Researcher: The target is a light-independent protochlorophyllide reductase subunit B-like C-terminal domain-containing protein from Bacillales: MKWQDESAQLLDELMKPLPVFVRPMAKKSIKSKVEQVAQQAGAEEVNKDHVVRGYIMAAPDKSRAVTALEANQIDLSPYADLLK

The starting binder is a nanobody, numbered sequentially rather than by an antibody scheme: DVQLVESGGGLVQPGGSLRLSCAASGRNSPYYTIGWFRQAPGKAREFVVAIGYGGFTFDAVSLEGRFTISRDNAKNTVYLQINSLRPEDTAVYYCASLAPGIRTNVRSESSYAYWGQGTLVTVSS

Here is the predicted structure of the unmutated complex.
């Protein structure tokens, strides 16, 4: 599935706080969920909103996911439904 | 639409402390990033500090740790504790909510969509 350049960049930024040896597995898992989100939305390519949604949905610990997103200066109000 | 109401401003002596409150209401509360700005007489409005829903904070470089932000998500309220007050802290303090977006500049006032009316802090010399 095609990714917008800025979407791929955002995913890479979200991986940076992780230890280097876990990043490939984490990136693969999150990428799979992001593509599922994009497909369910009927999109032909992955945008940044799909990345944020898939990242939250794939996260085992939502509080850590929230911290990482906020560190990247992302406002969470559009994602209230995923944050409970 | 988000509504923000500041409170807690007043007259204080140098070296004193003050706690400002920013009560938020509206859609998707409490998930907003809330920033504090201030505007001294005759000056441009400047960034002070911001806090995300999850508690991540953004500070202005020059505040020397005198400003502490916190939030109570159950009350939809953000607090700004100001310690060791100085005459140059005299200003109208505004809270604001960050506009929806990805990789916005949290320290820029142009990134904020909704603003309170402001609360005046006066530090007598």
């Amino acid at each position: 599935m095609k990714w917008q350049d800025e979407s791929a960049q955002l995913l890479d930024e979200l991986m940076k706080p992780l230890p280097v040896f876990v990043r490939p597995m984490a990136k693969k898992s999150i990428k799979s969920k992001v593509e599922q989100v994009a497909q369910q939305a009927g999109a032909e390519e992955v945008n940044k909103d799909h990345v944020v949604r898939g990242y939250i949905m794939a996260a085992p610990d939502k509080s850590r996911a929230v911290t990482a997103l906020e560190a990247n200066q992302i406002d969470l109000s559009p994602y209230a439904d995923l944050l409970k | 639409d988000v509504q923000l109401v500041e409170s807690g401003g007043g007259l204080v002596q140098p070296g004193g402390s003050l706690r400002l409150s920013c009560a938020a209401s509206g859609r998707n509360s409490p998930y907003y990033t809330i920033g504090w700005f201030r505007q001294a007489p005759g000056k441009a409005r400047e960034f002070v500090v911001a806090i995300g829903y999850g508690g991540f904070t953004f500070d202005a470089v020059s505040l020397e740790g005198r400003f502490t932000i916190s939030r109570d998500n159950a009350k939809n309220t953000v607090y700004l504790q100001i310690n060791s007050l100085r005459p140059e802290d005299t200003a109208v303090y505004y809270c604001a909510s960050l506009a929806p977006g990805i990789r916005t500049n949290v320290r820029s006032e142009s990134s904020y969509a909704y603003w309170g009316q402001g609360t005046l802090v006066t530090v007598s010399s």

How does it sit?

Modeller: Its CDRs gather around the target's Q73 to Y79 loop and the flanking helices. CDR1 meets target D75, S77, A80 and L83, CDR2 covers target E70 and A71, and CDR3 pairs its backbone with that of target Q73 and D75. These structures, and every verdict on whether binding rises, falls or holds, come from computation rather than measurement.

Researcher: With that design as the parent, what does Y31T+L98N+G101Y do?

Modeller: The modelled interface deteriorates sharply, leaving no reliable pose. In the parent, Y31 rests on target A80 and L83, while L98 packs against target D75 and G101 bonds to its backbone. Threonine offers less nonpolar surface, and tyrosine may crowd the glycine's site.

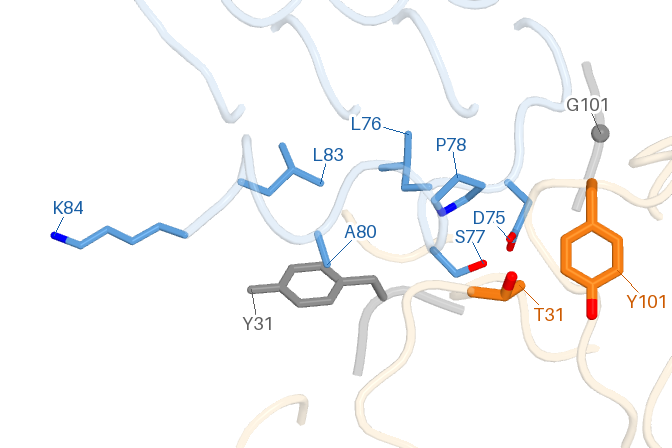
Y31T and G101Y are overlaid on the parent's pose near target D75, A80 and L83, with old side chains gray, new ones orange and target residues blue. Each close-up shows one of several predicted models, with close polar atoms joined by dashes; the text counts only contacts that most of the models share.

Researcher: What about F58W+I102A+T104Y?

Modeller: It is expected to hurt badly. The parent's F58 and T104 engage target Q73, and its I102 lies against target K48, V52 and I74. The mutant trims that side chain and enlarges the other two, but cannot be placed reliably enough to show which matters.

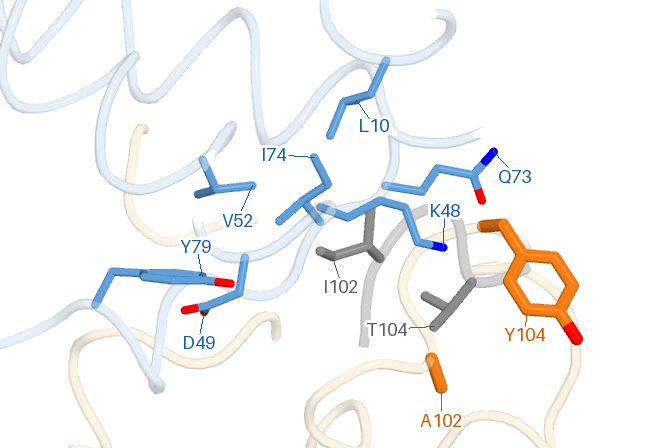
I102A and T104Y are overlaid on the parent's pose beside target K48, V52, Q73 and I74.

Researcher: And Y53E+P100L+R103Y?

Modeller: This is computed to be very unfavorable, with no dependable pose. Binder Y53 originally packs against target L76 and bonds through its backbone to target E70, so glutamate may bring like charges together. In CDR3, P100 only grazes the target, while R103 reaches target Q9, L10 and Q73.

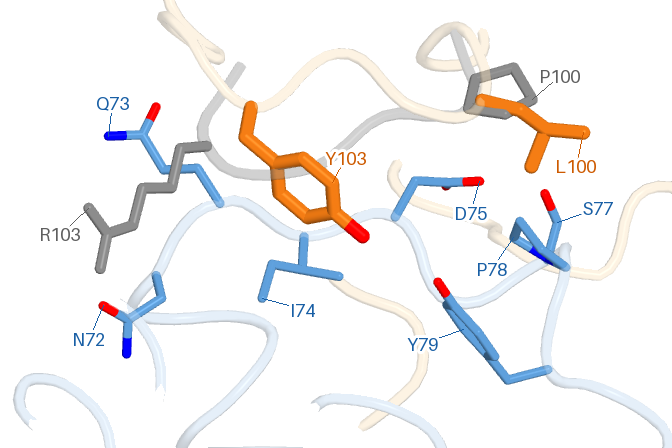
R103Y and P100L are overlaid on the parent's pose near target Q73, D75 and P78.

Researcher: How does Y32H+G52D+F56N fare?

Modeller: The modelled interface deteriorates greatly, and its geometry becomes uncertain. The parent's Y32 leans on target S77, and its F56 covers target E70 and A71. Binder G52 skims that same glutamate, so aspartate could add both crowding and repulsion.

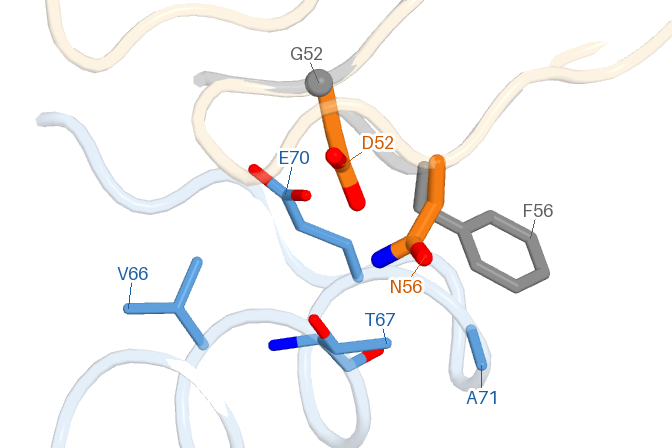
F56N and G52D are overlaid on the parent's pose by target E70 and A71.

Researcher: What happens with Y53R+P100Y+R103Y?

Modeller: It is expected to hurt severely, and no trustworthy pose emerges. The binder gives up its ring against target L76, a proline that may shape CDR3, and the arginine beside target L10. Both charges at binder position 53 have now appeared in poor mutants, though each alongside R103Y.

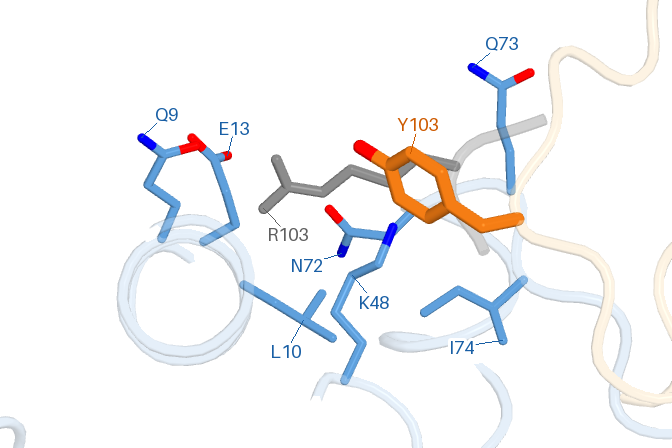
R103Y is overlaid on the parent's pose near target Q9, L10 and Q73.

Researcher: And N28H+L98P+V106S?

Modeller: That is computed to be unfavorable. In the parent, N28 hydrogen-bonds to the backbone of target S77, L98 touches target D75, and V106 holds target Q73. Proline could distort the base of CDR3, but the mutant's placement is too uncertain to tell.

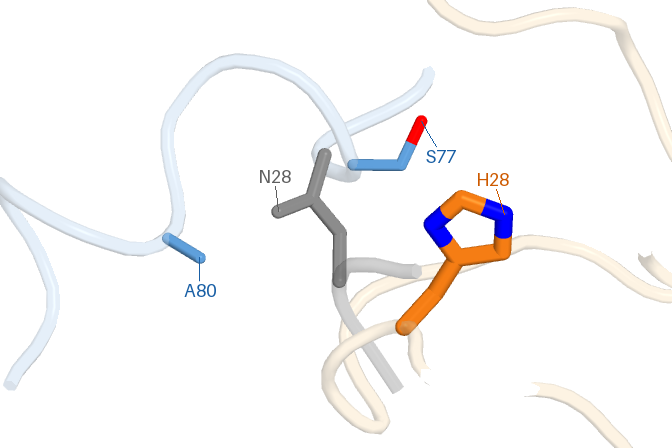
N28H is shown with target S77 and A80.

Researcher: What does F58R+R103L+V106N do?

Modeller: The modelled interface holds about level, and the parent stays. Binder L103 packs against target Q73 without the arginine's hydrogen bonds, R58 only brushes it, and N106 has no lasting contact. CDR1 loses bonds to target S77 and D75, perhaps offset by gains such as binder Y53 reaching target V66. The replaced side chains therefore seem dispensable in this combination.

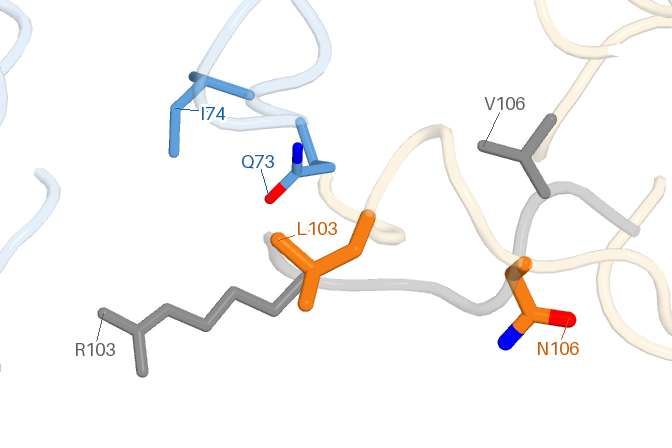
R103L and V106N are shown, with the binders superposed, beside target Q73 and I74.

Researcher: How about T33H+G101N+V106H?

Modeller: It is computed to be strongly unfavorable, without a credible pose. All three original residues bond through their backbones, T33 and G101 to target D75 and V106 to target Q73. Larger side chains may obstruct that close approach.

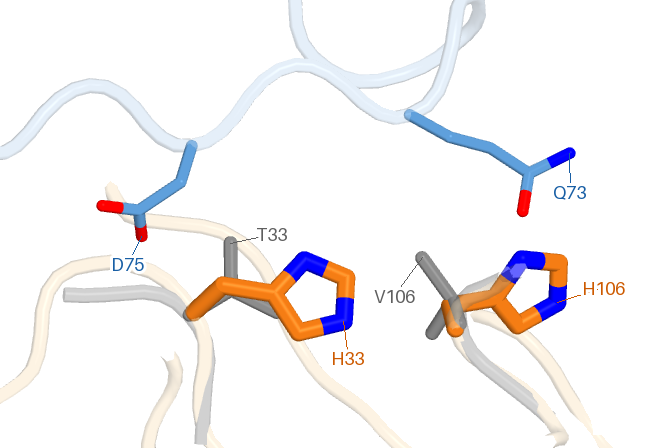
V106H and T33H are overlaid on the parent's pose by target Q73 and D75.

Researcher: And Y32W+G52T+A99G?

Modeller: The modelled interface deteriorates markedly. The parent's Y32 rests on target S77, while its G52 and A99 merely skim target E70 and D75, respectively. Added bulk or a looser CDR3 could be responsible, but there is no reliable pose to distinguish them.

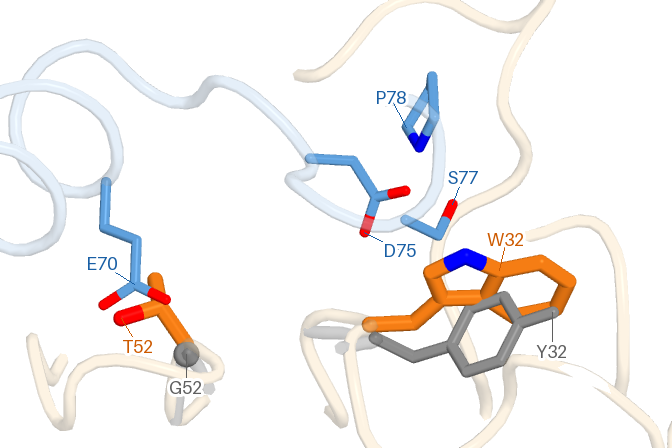
Y32W and G52T are overlaid on the parent's pose near target E70 and S77.

Researcher: What about F58W+L98R+I102S?

Modeller: The modelled interface improves, and this mutant becomes the parent. Binder R98 keeps leucine's packing on target D75 and adds a hydrogen bond to the backbone of target Q73. A long, positive side chain plausibly suits that acidic neighborhood. The ring at binder position 58 moves from target Q73 to E70. Binder S102 gives up isoleucine's packing but pairs with the backbone of target D75, as binder G101 did before, while binder T104 loses its pairing with target Q73. No single substitution can take the credit.

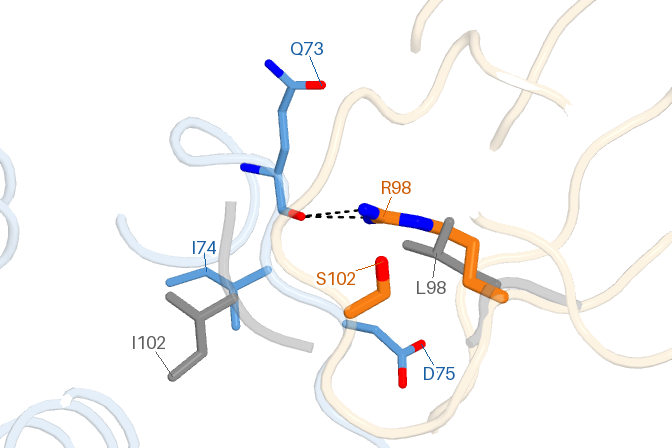
I102S and L98R are shown, with the binders superposed, beside target Q73, I74 and D75.

Researcher: What does G54A+A99K+P100I do to this parent?

Modeller: It is expected to hurt greatly, and the pose becomes indeterminate. Binder G54 bonds through its backbone to target E70, whereas A99 and P100 have little direct contact in the starting design. Replacing glycine and proline may alter the shapes of the loops.

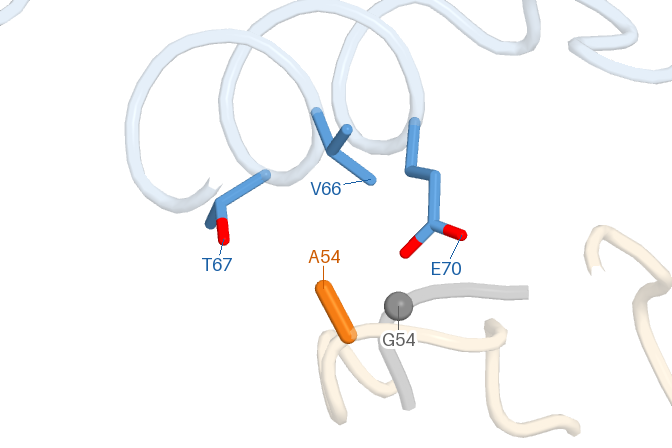
G54A is shown with target V66, T67 and E70.

Researcher: And G54A+R98Y+V106F?

Modeller: This is computed to be highly unfavorable. Binder A54 keeps the bond to target E70 and adds packing. Binder Y98 and F106 both lie against target D75, but each loses its predecessor's hydrogen bond to target Q73, and CDR1 sheds contacts with target S77 and D75. Aromatic packing may be a poor exchange for those bonds.

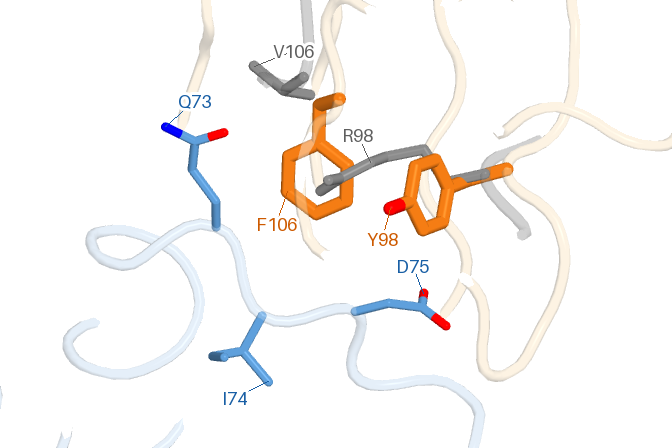
V106F and R98Y are shown with target Q73, I74 and D75.

Researcher: How does N28G+Y31N+F56R fare?

Modeller: The modelled interface deteriorates steeply, with no settled pose. Glycine removes the side chain bonded to target S77, and asparagine probably cannot cover target A80 and L83 as tyrosine does. Arginine replaces the ring over target E70 and A71, but its effect cannot be separated here.

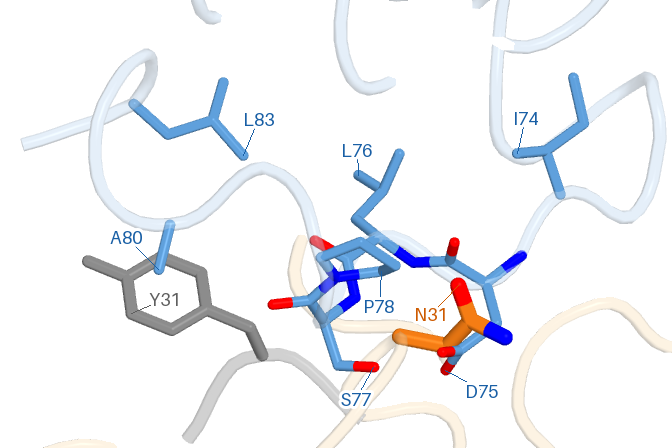
Y31N is overlaid on the parent's pose near target S77, A80 and L83.

Researcher: What happens with F56T+A99Q+S102A?

Modeller: It is computed to be about neutral, so the parent is kept. Binder T56 loses phenylalanine's contact with target A71 but hydrogen-bonds to target E70. Binder Q99 still only grazes target D75, and A102 preserves the backbone pairing with it, suggesting that serine's hydroxyl is unnecessary.

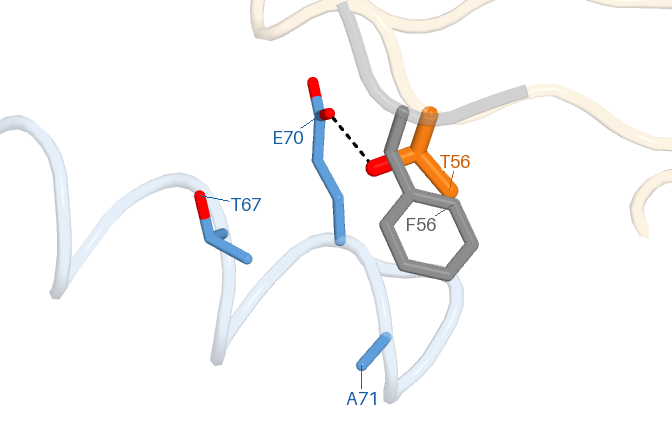
F56T is shown with target T67, E70 and A71.

Researcher: And N28S+Y53R+G101T?

Modeller: That is expected to hurt a great deal. The pose shifts, with binder S28 bonding to target K84 instead of S77, and T101 losing glycine's bond to target D75. Binder Y31 loses its backbone pairing with target S77, although T33 finds new bonds. Binder R53 retains the contacts with target V66 and E70, so the damage may lie along the target loop.

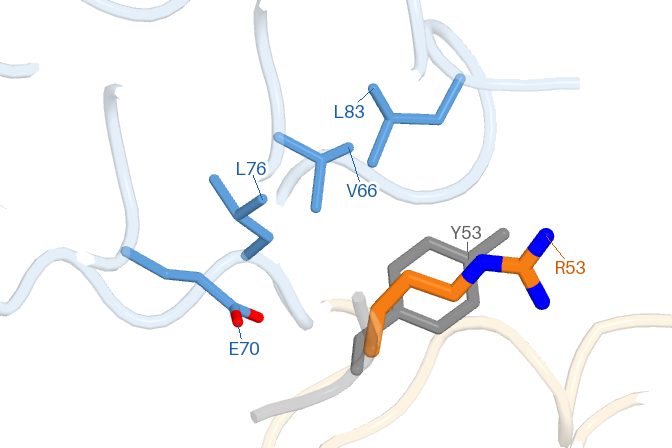
Y53R is shown with target V66, E70, L76 and L83.

Researcher: What about Y32S+F56R+T104G?

Modeller: It is computed to be favorable and becomes the parent. Binder R56 packs against target E70 and A71 as phenylalanine did, and its charge may complement the glutamate. Binder S32 now only brushes target S77, and G104, like the threonine, hardly meets target Q73. These contacts do not explain the gain by themselves. Since F56R is tolerated here, the CDR1 substitutions look the likelier problem in N28G+Y31N+F56R.

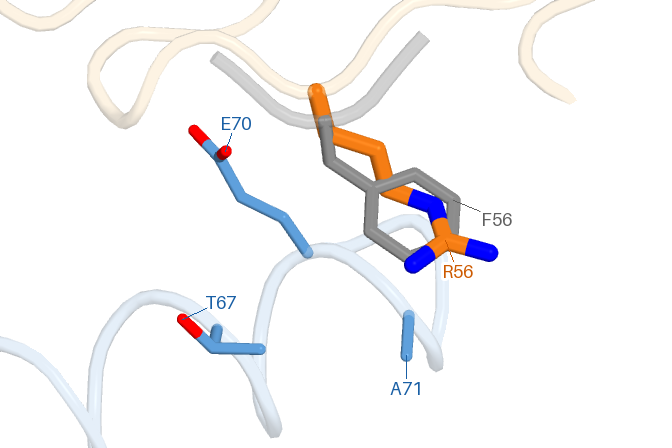
F56R is shown with target T67, E70 and A71.

Researcher: Which design is best overall?

Modeller: The one carrying Y32S+F56R+F58W+L98R+I102S+T104G, whose confidently modelled interface improves greatly on the start: DVQLVESGGGLVQPGGSLRLSCAASGRNSPYSTIGWFRQAPGKAREFVVAIGYGGRTWDAVSLEGRFTISRDNAKNTVYLQINSLRPEDTAVYYCASRAPGSRGNVRSESSYAYWGQGTLVTVSS

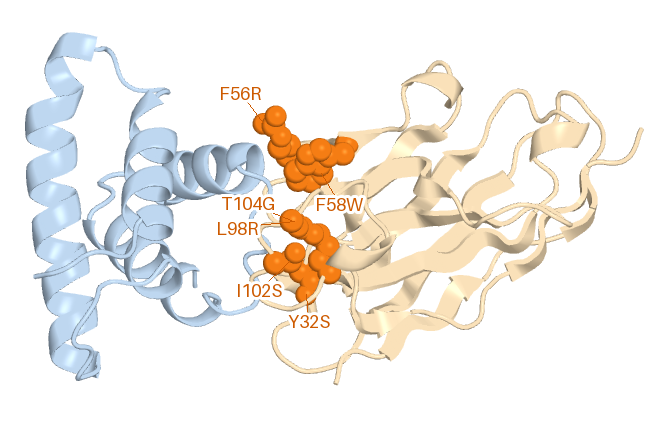
The whole final complex is shown with the target pale blue, the binder pale orange and side chains that differ from the start as orange spheres.

Researcher: What does this target want from a binder?

Modeller: The predictions favor hydrogen bonds along its exposed loop, with packing on the helices to either side. The backbones of binder T33, G101 and S102 hold target D75, and that of V106 holds target Q73. Compact residues appear to suit these sites: threonine at 33, glycine at 101, serine or alanine at 102, and valine at 106. In CDR1, they favor asparagine at 28 to bond with target S77, and tyrosine at 31 over target A80 and L83. Binder Y53 covers target V66 and L83, and P100 rests on target P78. Near the acidic residues, they favor long positive side chains, with binder R98 on target D75 and R56 joining the ring of W58 on target E70.

They disfavor mutants that enlarge binder G52, G54 or G101, replace N28, Y31, Y53 or P100, put rings at 103 or 106, or bring acids near target E70. Every substitution comes with others, so each of these preferences remains an inference.